# Side-chain replacements in a nanobody against a GSKIP domain-containing protein

A lone tryptophan sits among leucines on the C-terminal helix of the target, a GSKIP domain-containing protein from Physalacriaceae.

Target sequence: MSSPAGTSSMPSAFLANELQLALSEQHFGIQCFSILSSSTPLVAKASVTLLDGEKLQLVLTGRGYFIEGGSKQASSLNLKVFETVEELLQSVSDIYAEKRREVLWNKLEKLA

Starting nanobody: EVQLVESGGGLVQAGGSLRLSCAASGFLTPNDVMGWYRQAPGKQRVVVASIDIEGNTLYPDSVKGRFTISRDNAKNTVYLQMNSLKPEDTAVYYCAKINYGSDLYAHWGQGTQVTVSS

Co-folded model of the target and the binder:
Amino acid sequence: MSSPAGTSSMPSAFLANELQLALSEQHFGIQCFSILSSSTPLVAKASVTLLDGEKLQLVLTGRGYFIEGGSKQASSLNLKVFETVEELLQSVSDIYAEKRREVLWNKLEKLA
Amino acid sequence: EVQLVESGGGLVQAGGSLRLSCAASGFLTPNDVMGWYRQAPGKQRVVVASIDIEGNTLYPDSVKGRFTISRDNAKNTVYLQMNSLKPEDTAVYYCAKINYGSDLYAHWGQGTQVTVSS
């Protein structure tokens, strides 16, 4: 049972909420994600479907983000810990990296 | 407080080159990008180059191949090398430090005039 909305004092949902927020900001560069029920207060997990349809399992701990098991594209990165979800996704997905550059450029153009 | 001071502008003939400098105070964070913008008379200010903390650069097609942004971290200075200048490049050039984290905002320099004559 997840913590009640607006009254949570609890760490049990903290990392899952952080992972949820971080991945929700990546909608431009991934197809979808879901937070896994195997998440614990110390280890948050998500299934992420990349824009090319490949899936990976993403983990957030107090040490940062990493990949748990993986597709062909992610296997060489399974032991690396990333500081941000953006860094992780950029390392495993060329399509994500391209989309992120497009978002940055669009933001730069809005600054007049 | 962030301060940006541009220099290197001036009058140059078409086909010539100029190198702009931007001395920046303060440190870059992972969410900071340095950029060069220009504003021609009567037009909106537009981006012509950007460089992130990792050294990745972006340019619009109108200047790609002619303009090069670079950074000297030891001097905390960003440069814009402009080659093969055209009269259409005439503008005030502004250095910008852009933060694109949760909020998008920028600090701007005062600008330096570049005038390209035929």

Every structure and binding outcome here is computed, and none comes from measurement. Numbering is sequential along each chain, not by an antibody scheme.

Initially, binder framework residues Tyr37, Val47 and Pro60 lie against target Trp105, Leu108 and Leu111, while all three CDR loops touch target Leu104. Each design is compared with the parent sequence, the best so far, and only improvements are carried forward.

## p.Leu58Val

Against the parent sequence, p.Leu58Val is predicted to bind worse. In CDR2, binder Leu58 rests on target Leu104 and Trp105. Valine may be too short to span both, but the variant cannot be placed reliably, so its contacts are unknown.

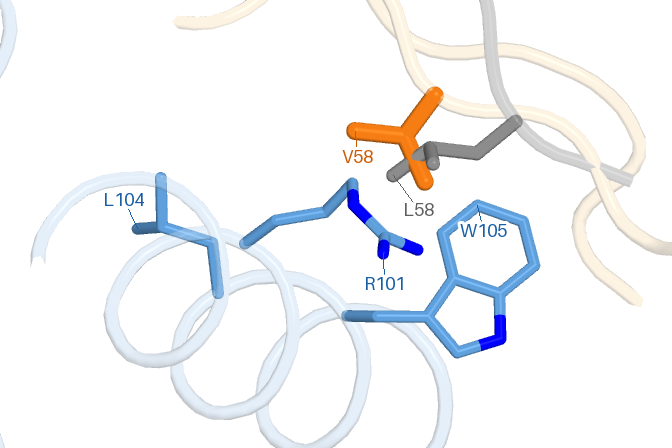
The p.Leu58Val site, with the old side chain gray, the new one orange, and target Arg101, Leu104 and Trp105 blue. These views use one predicted model apiece and draw its polar contacts as dashes; the description keeps to bonds found in a majority of the models.

## p.Leu104Ile/p.Ala106Lys

Introduced into the parent sequence, p.Leu104Ile/p.Ala106Lys produces a large loss in predicted binding. Both original CDR3 residues touch target Leu111, and binder Leu104 also meets target Lys107. The variant has no dependable modelled arrangement. Altered branching or a positive charge near that leucine and lysine could be responsible.

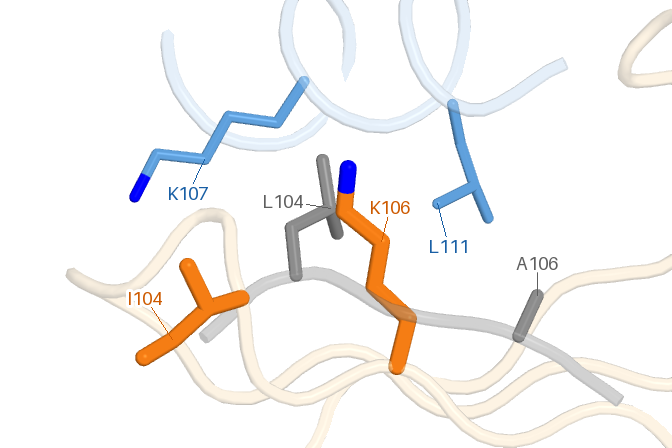
The p.Leu104Ile/p.Ala106Lys replacements with target Lys107 and Leu111.

## p.Asp32Glu/p.Glu54Tyr

The p.Asp32Glu/p.Glu54Tyr variant shows improved predicted binding and becomes the parent sequence. In CDR2, Glu54 only grazes target Gln90, whereas tyrosine hydrogen-bonds to target Thr84 and lies against Glu87. The binder's Gly101 backbone also gains a hydrogen bond to target Lys107. CDR1 position 32 makes no lasting contact either way, so exchanging an acid for a neutral ring beside an acidic patch is the likelier, though unisolated, cause.

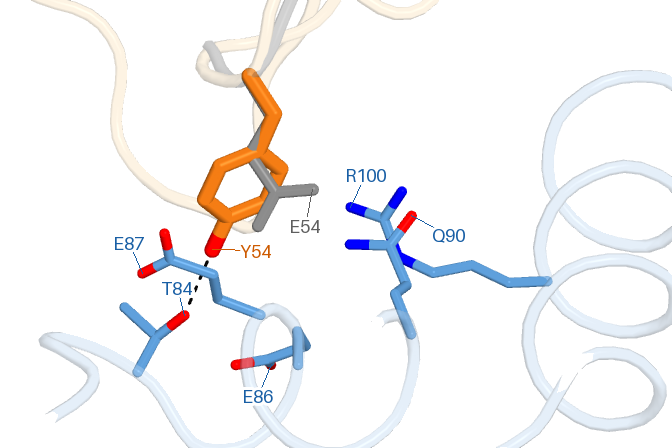
The p.Glu54Tyr site, with the old binder laid onto the new pose, near target Thr84, Glu87 and Gln90.

## p.Pro30Asn/p.Val33Trp

The target is expected to associate far less readily with p.Pro30Asn/p.Val33Trp than with the parent sequence. In CDR1, Pro30 touches target Thr84 and hydrogen-bonds through its backbone to target Arg100, while Val33 meets target Leu104. The variant's placement is uncertain, leaving a looser loop or crowding by tryptophan as possible explanations.

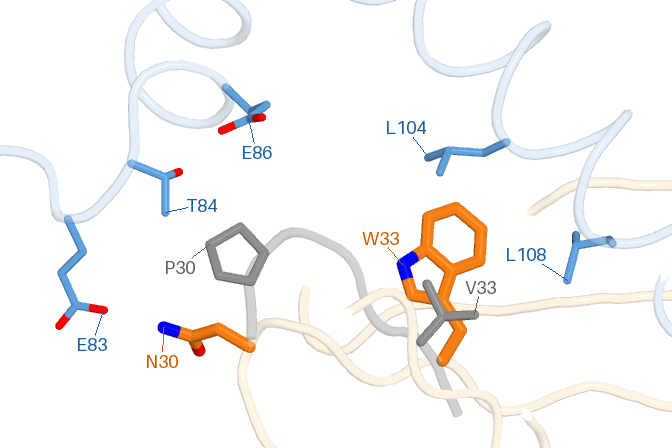
The p.Pro30Asn/p.Val33Trp replacements with target Thr84, Leu104 and Leu108.

## p.Leu58Val with Glu32 and Tyr54 present

Predicted binding after p.Leu58Val is again reduced. Binder Leu58 now spans target Arg101, Leu104 and Trp105, but valine misses Leu104. The bond from binder Gly101 to target Lys107 also disappears. Shortening probably sacrifices hydrophobic contact with nothing in exchange.

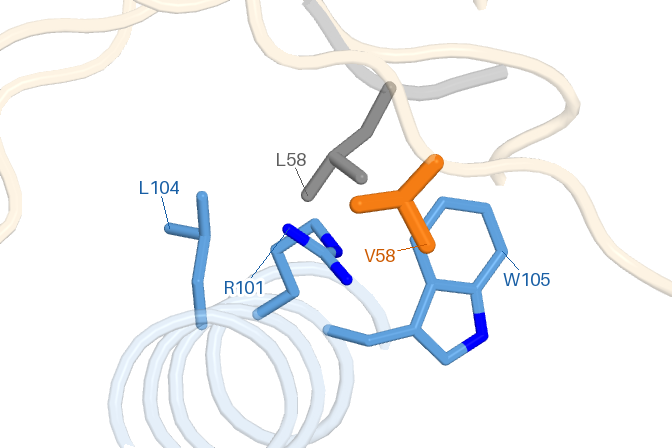
The p.Leu58Val replacement beside target Arg101, Leu104 and Trp105.

## p.Asp52Tyr/p.Asn56Leu

Relative to the parent sequence, p.Asp52Tyr/p.Asn56Leu is computed to bind worse. In CDR2, Asp52 forms a salt bridge with target Arg100, and Asn56 a hydrogen bond with target Gln90. Their replacements instead lean on target Leu104 and Arg101, respectively, and binder Val33 loses target Leu104. The new packing apparently fails to repay these losses.

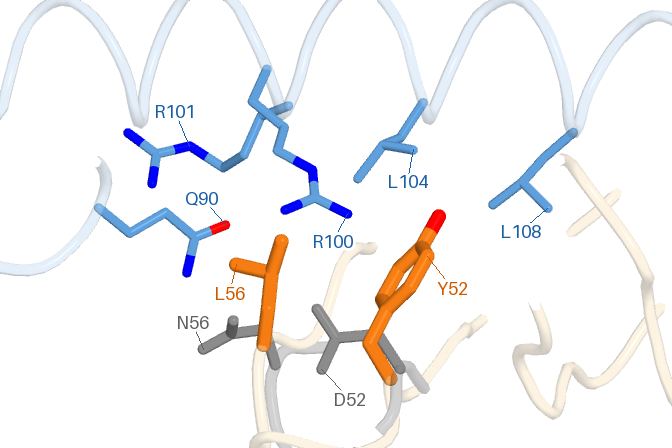
The p.Asp52Tyr/p.Asn56Leu replacements with target Gln90, Arg100, Arg101 and Leu104.

## p.Tyr59Phe/p.Gly101Lys

Placed in the parent sequence, p.Tyr59Phe/p.Gly101Lys produces a gain in predicted binding, and both replacements are kept. In CDR3, Lys101 preserves the backbone bond to target Lys107 and adds salt bridges to target Glu25 and Glu86. Either ring at CDR2 position 59 merely brushes target Trp105. Charge pairing is the plausible cause, although this design does not isolate it.

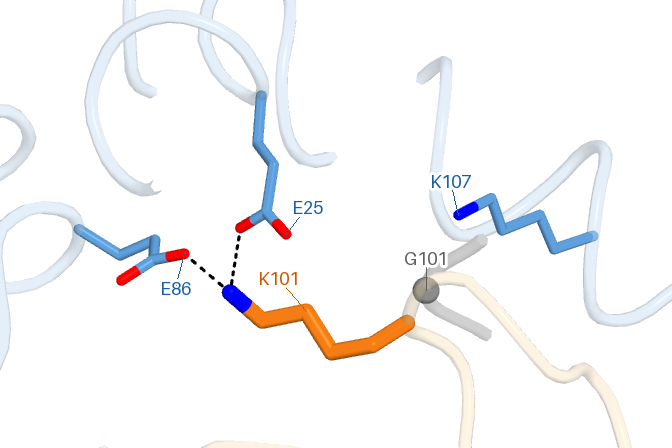
The p.Gly101Lys replacement with target Glu25, Glu86 and Lys107.

## p.Tyr54Arg

The p.Tyr54Arg variant shows reduced modelled binding. Arginine loses the hydrogen bond to target Thr84 and scarcely reaches Glu87. Binder Asp52 and Asn56 also lose their bonds to target Arg100 and Gln90. Despite the nearby acids, this position seems to need tyrosine's shape and hydroxyl more than a positive charge.

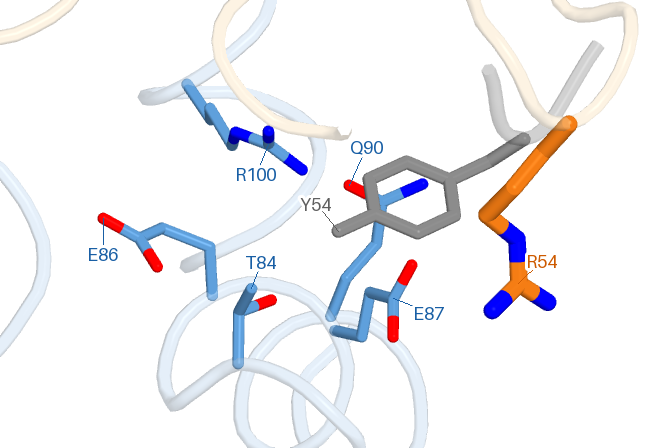
The p.Tyr54Arg replacement among target Thr84, Glu87, Gln90 and Arg100.

## p.Val33Tyr/p.Leu104Tyr

The target is predicted to bind p.Val33Tyr/p.Leu104Tyr far less readily than the parent sequence. Both tyrosines keep the earlier packing partners and add hydrogen bonds, to target Arg100 and Lys107 respectively. However, binder Asp52 and Tyr100 lose their bonds to target Arg100, and binder Tyr54 its bond to target Thr84. The added bulk may displace this polar network.

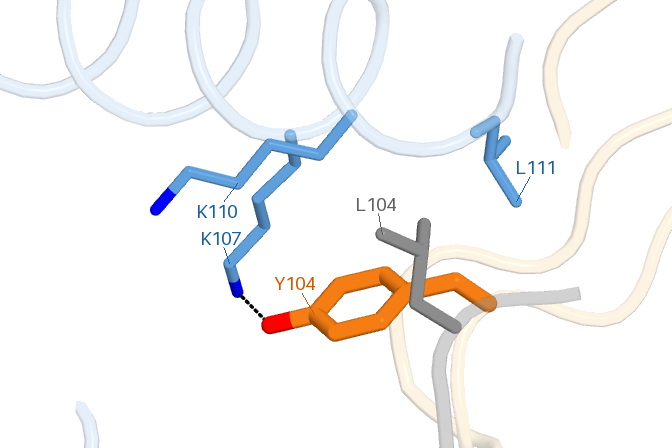
The p.Leu104Tyr replacement with target Lys107, Lys110 and Leu111.

## p.Ile98Val/p.Lys101Gly

Computed binding after p.Ile98Val/p.Lys101Gly is reduced. In CDR3, Val98 still touches target Leu108 and Leu111, but Gly101 gives up the salt bridges to target Glu25 and Glu86. Binder Pro30 gains a backbone bond to target Arg100. The missing charge probably matters, though the smaller valine may contribute.

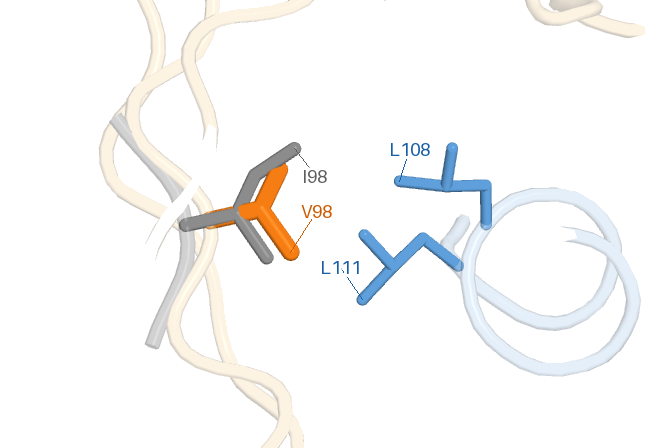
The p.Ile98Val replacement beside target Leu108 and Leu111.

## p.Ile53Tyr

Against the parent sequence, p.Ile53Tyr is predicted to bind better and is carried forward. Isoleucine at this CDR2 position has no persistent partner, whereas tyrosine both rests against and hydrogen-bonds to target Glu83. Binder Tyr54 additionally contacts target Glu86. A long ring tipped with a hydrogen-bond donor appears well suited to reaching this loop glutamate.

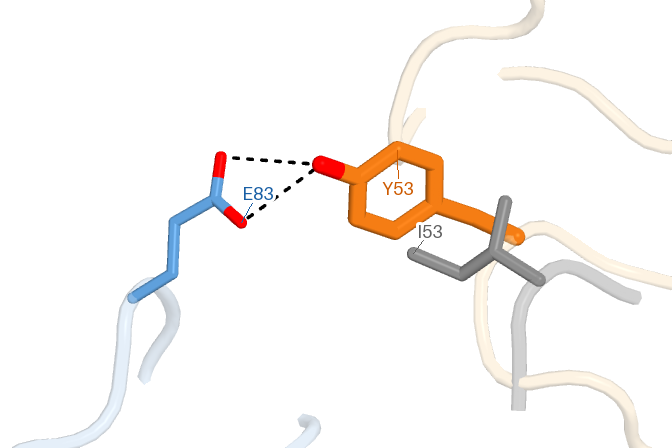
The p.Ile53Tyr replacement with target Glu83.

## p.Asp52Glu/p.Ile98Leu

Introduced into the parent sequence, p.Asp52Glu/p.Ile98Leu produces a large loss in modelled binding. Binder Glu52 keeps the bridge to target Arg100 and adds contact with target Leu104, while Leu98 retains target Leu108 and Leu111. Elsewhere, binder Tyr54 and Leu104 lose some packing, but binder Tyr100 gains some and Asp103 pairs with target Lys107. These mixed changes do not explain so large a drop.

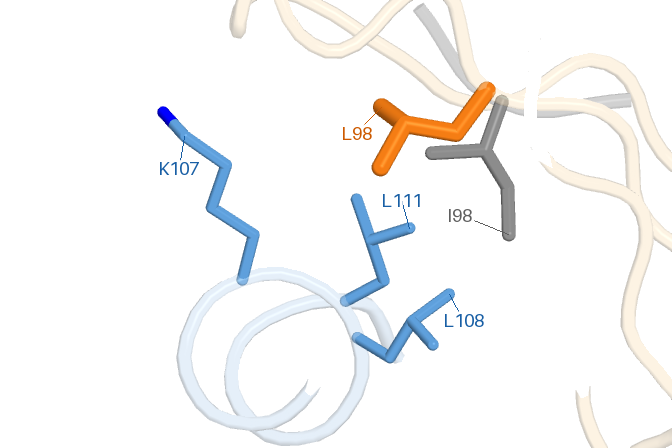
The p.Ile98Leu replacement with target Lys107, Leu108 and Leu111.

## p.Tyr53Ser/p.Ile98Val

The p.Tyr53Ser/p.Ile98Val variant shows reduced predicted binding. Serine loses target Glu83, presumably for lack of reach, while valine keeps target Leu108 and Leu111. Binder Tyr37 also parts from target Ala112. Neither replacement can be blamed alone.

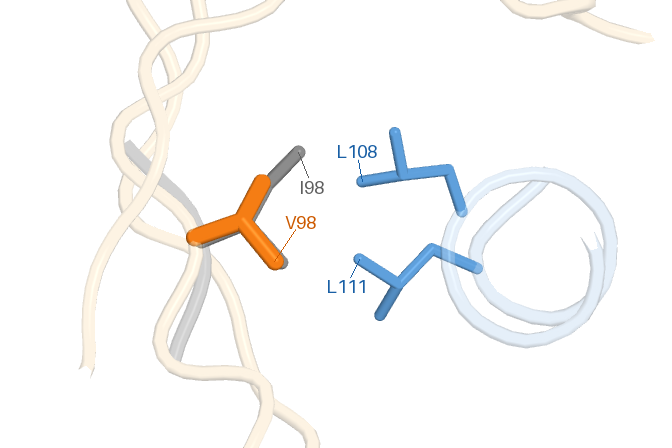
The p.Ile98Val site with target Leu108 and Leu111.

## p.Tyr53Asn

The target is expected to associate far less readily with p.Tyr53Asn than with the parent sequence. Asparagine does not hold target Glu83, and binder Tyr54 slips from target Glu86 and Arg100. Polarity alone seems insufficient, and the ring at position 53 may also help seat its neighbour.

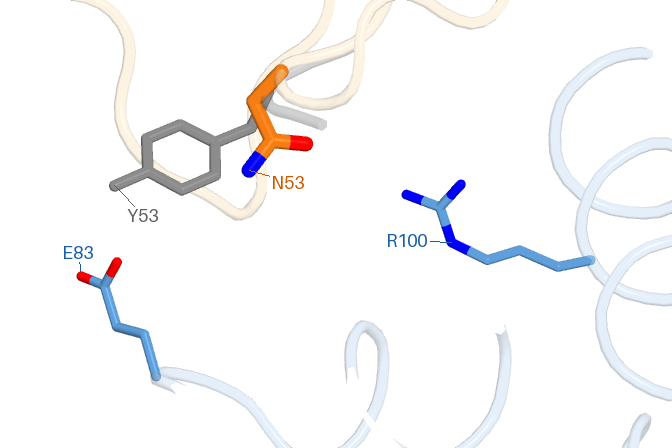
The p.Tyr53Asn replacement with target Glu83 and Arg100.

## p.Tyr53Lys/p.Leu104Trp

Predicted binding after p.Tyr53Lys/p.Leu104Trp is greatly reduced. Despite its charge, lysine loses target Glu83 and only skims Thr84. Tryptophan keeps target Lys107 but trades target Leu111 for target Leu104. Binder Pro30 and Tyr54 also lose packing, suggesting a wider disturbance from either replacement or both.

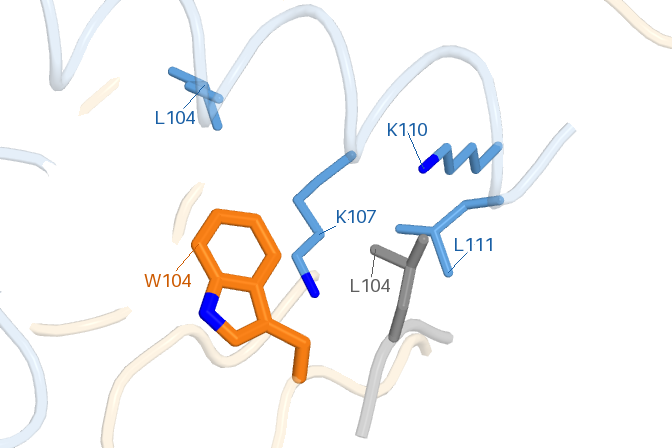
The binder's p.Leu104Trp replacement with target Leu104, Lys107 and Leu111.

## p.Leu58Asp/p.Tyr100Phe

Compared with the parent sequence, p.Leu58Asp/p.Tyr100Phe is about equivalent in predicted binding and is not retained. Binder Asp58 loses target Leu104 but forms a salt bridge with target Arg101. In CDR3, Phe100 loses the hydrogen bond to target Arg100 while keeping its other contacts, and binder Val47 gains target Glu109. Gains and losses may cancel.

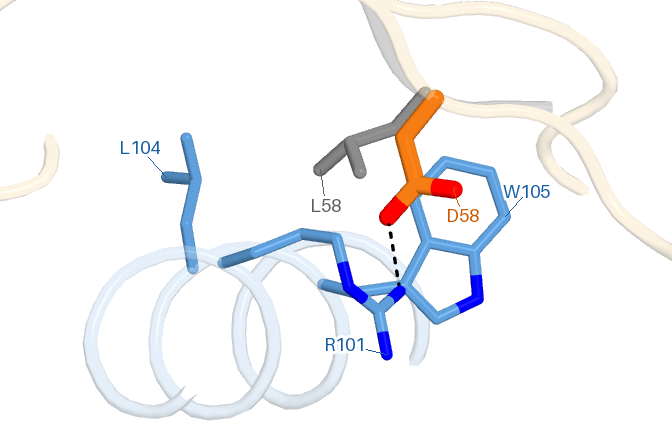
The p.Leu58Asp replacement with target Arg101, Leu104 and Trp105.

## p.Asp32Glu/p.Ile53Tyr/p.Glu54Tyr/p.Tyr59Phe/p.Gly101Lys

This combination ranks best in the series, with a confidently modelled interface and far better predicted binding than the start.

Final sequence: EVQLVESGGGLVQAGGSLRLSCAASGFLTPNEVMGWYRQAPGKQRVVVASIDYYGNTLFPDSVKGRFTISRDNAKNTVYLQMNSLKPEDTAVYYCAKINYKSDLYAHWGQGTQVTVSS

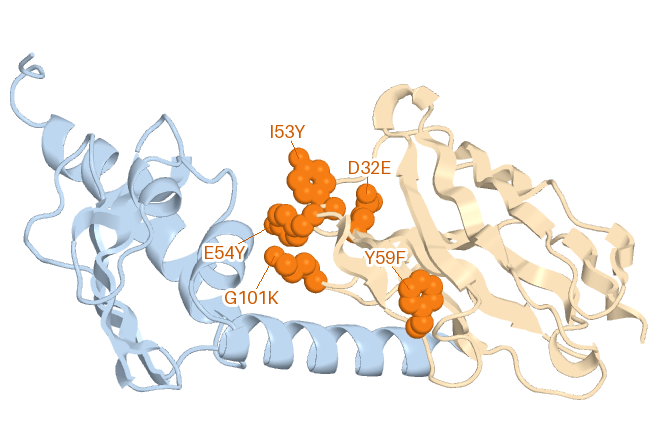
The whole final complex, with the target pale blue, the binder pale orange and side chains that differ from the start as orange spheres.

The predictions favor a hydrophobic face against target Leu104, Trp105, Leu108 and Leu111, supplied by binder Val33, Tyr37, Val47, Leu58, Pro60, Ile98, Tyr100, Leu104 and Ala106. Around it they favor polar partners on the binder: tyrosines at 53 and 54 for target Glu83 and Thr84, aspartate at 52 for target Arg100, asparagine at 56 for target Gln90, and lysine at 101 for target Glu25 and Glu86.

They disfavor valine at binder position 58, arginine at 54 and asparagine at 53. Paired replacements also argue, less directly, against large aromatics at 33 and 104, lysine at 106 and even conservative changes at 52 and 98. The preferred binder reaches the target's acidic rim while leaving its existing packing and polar bonds largely intact.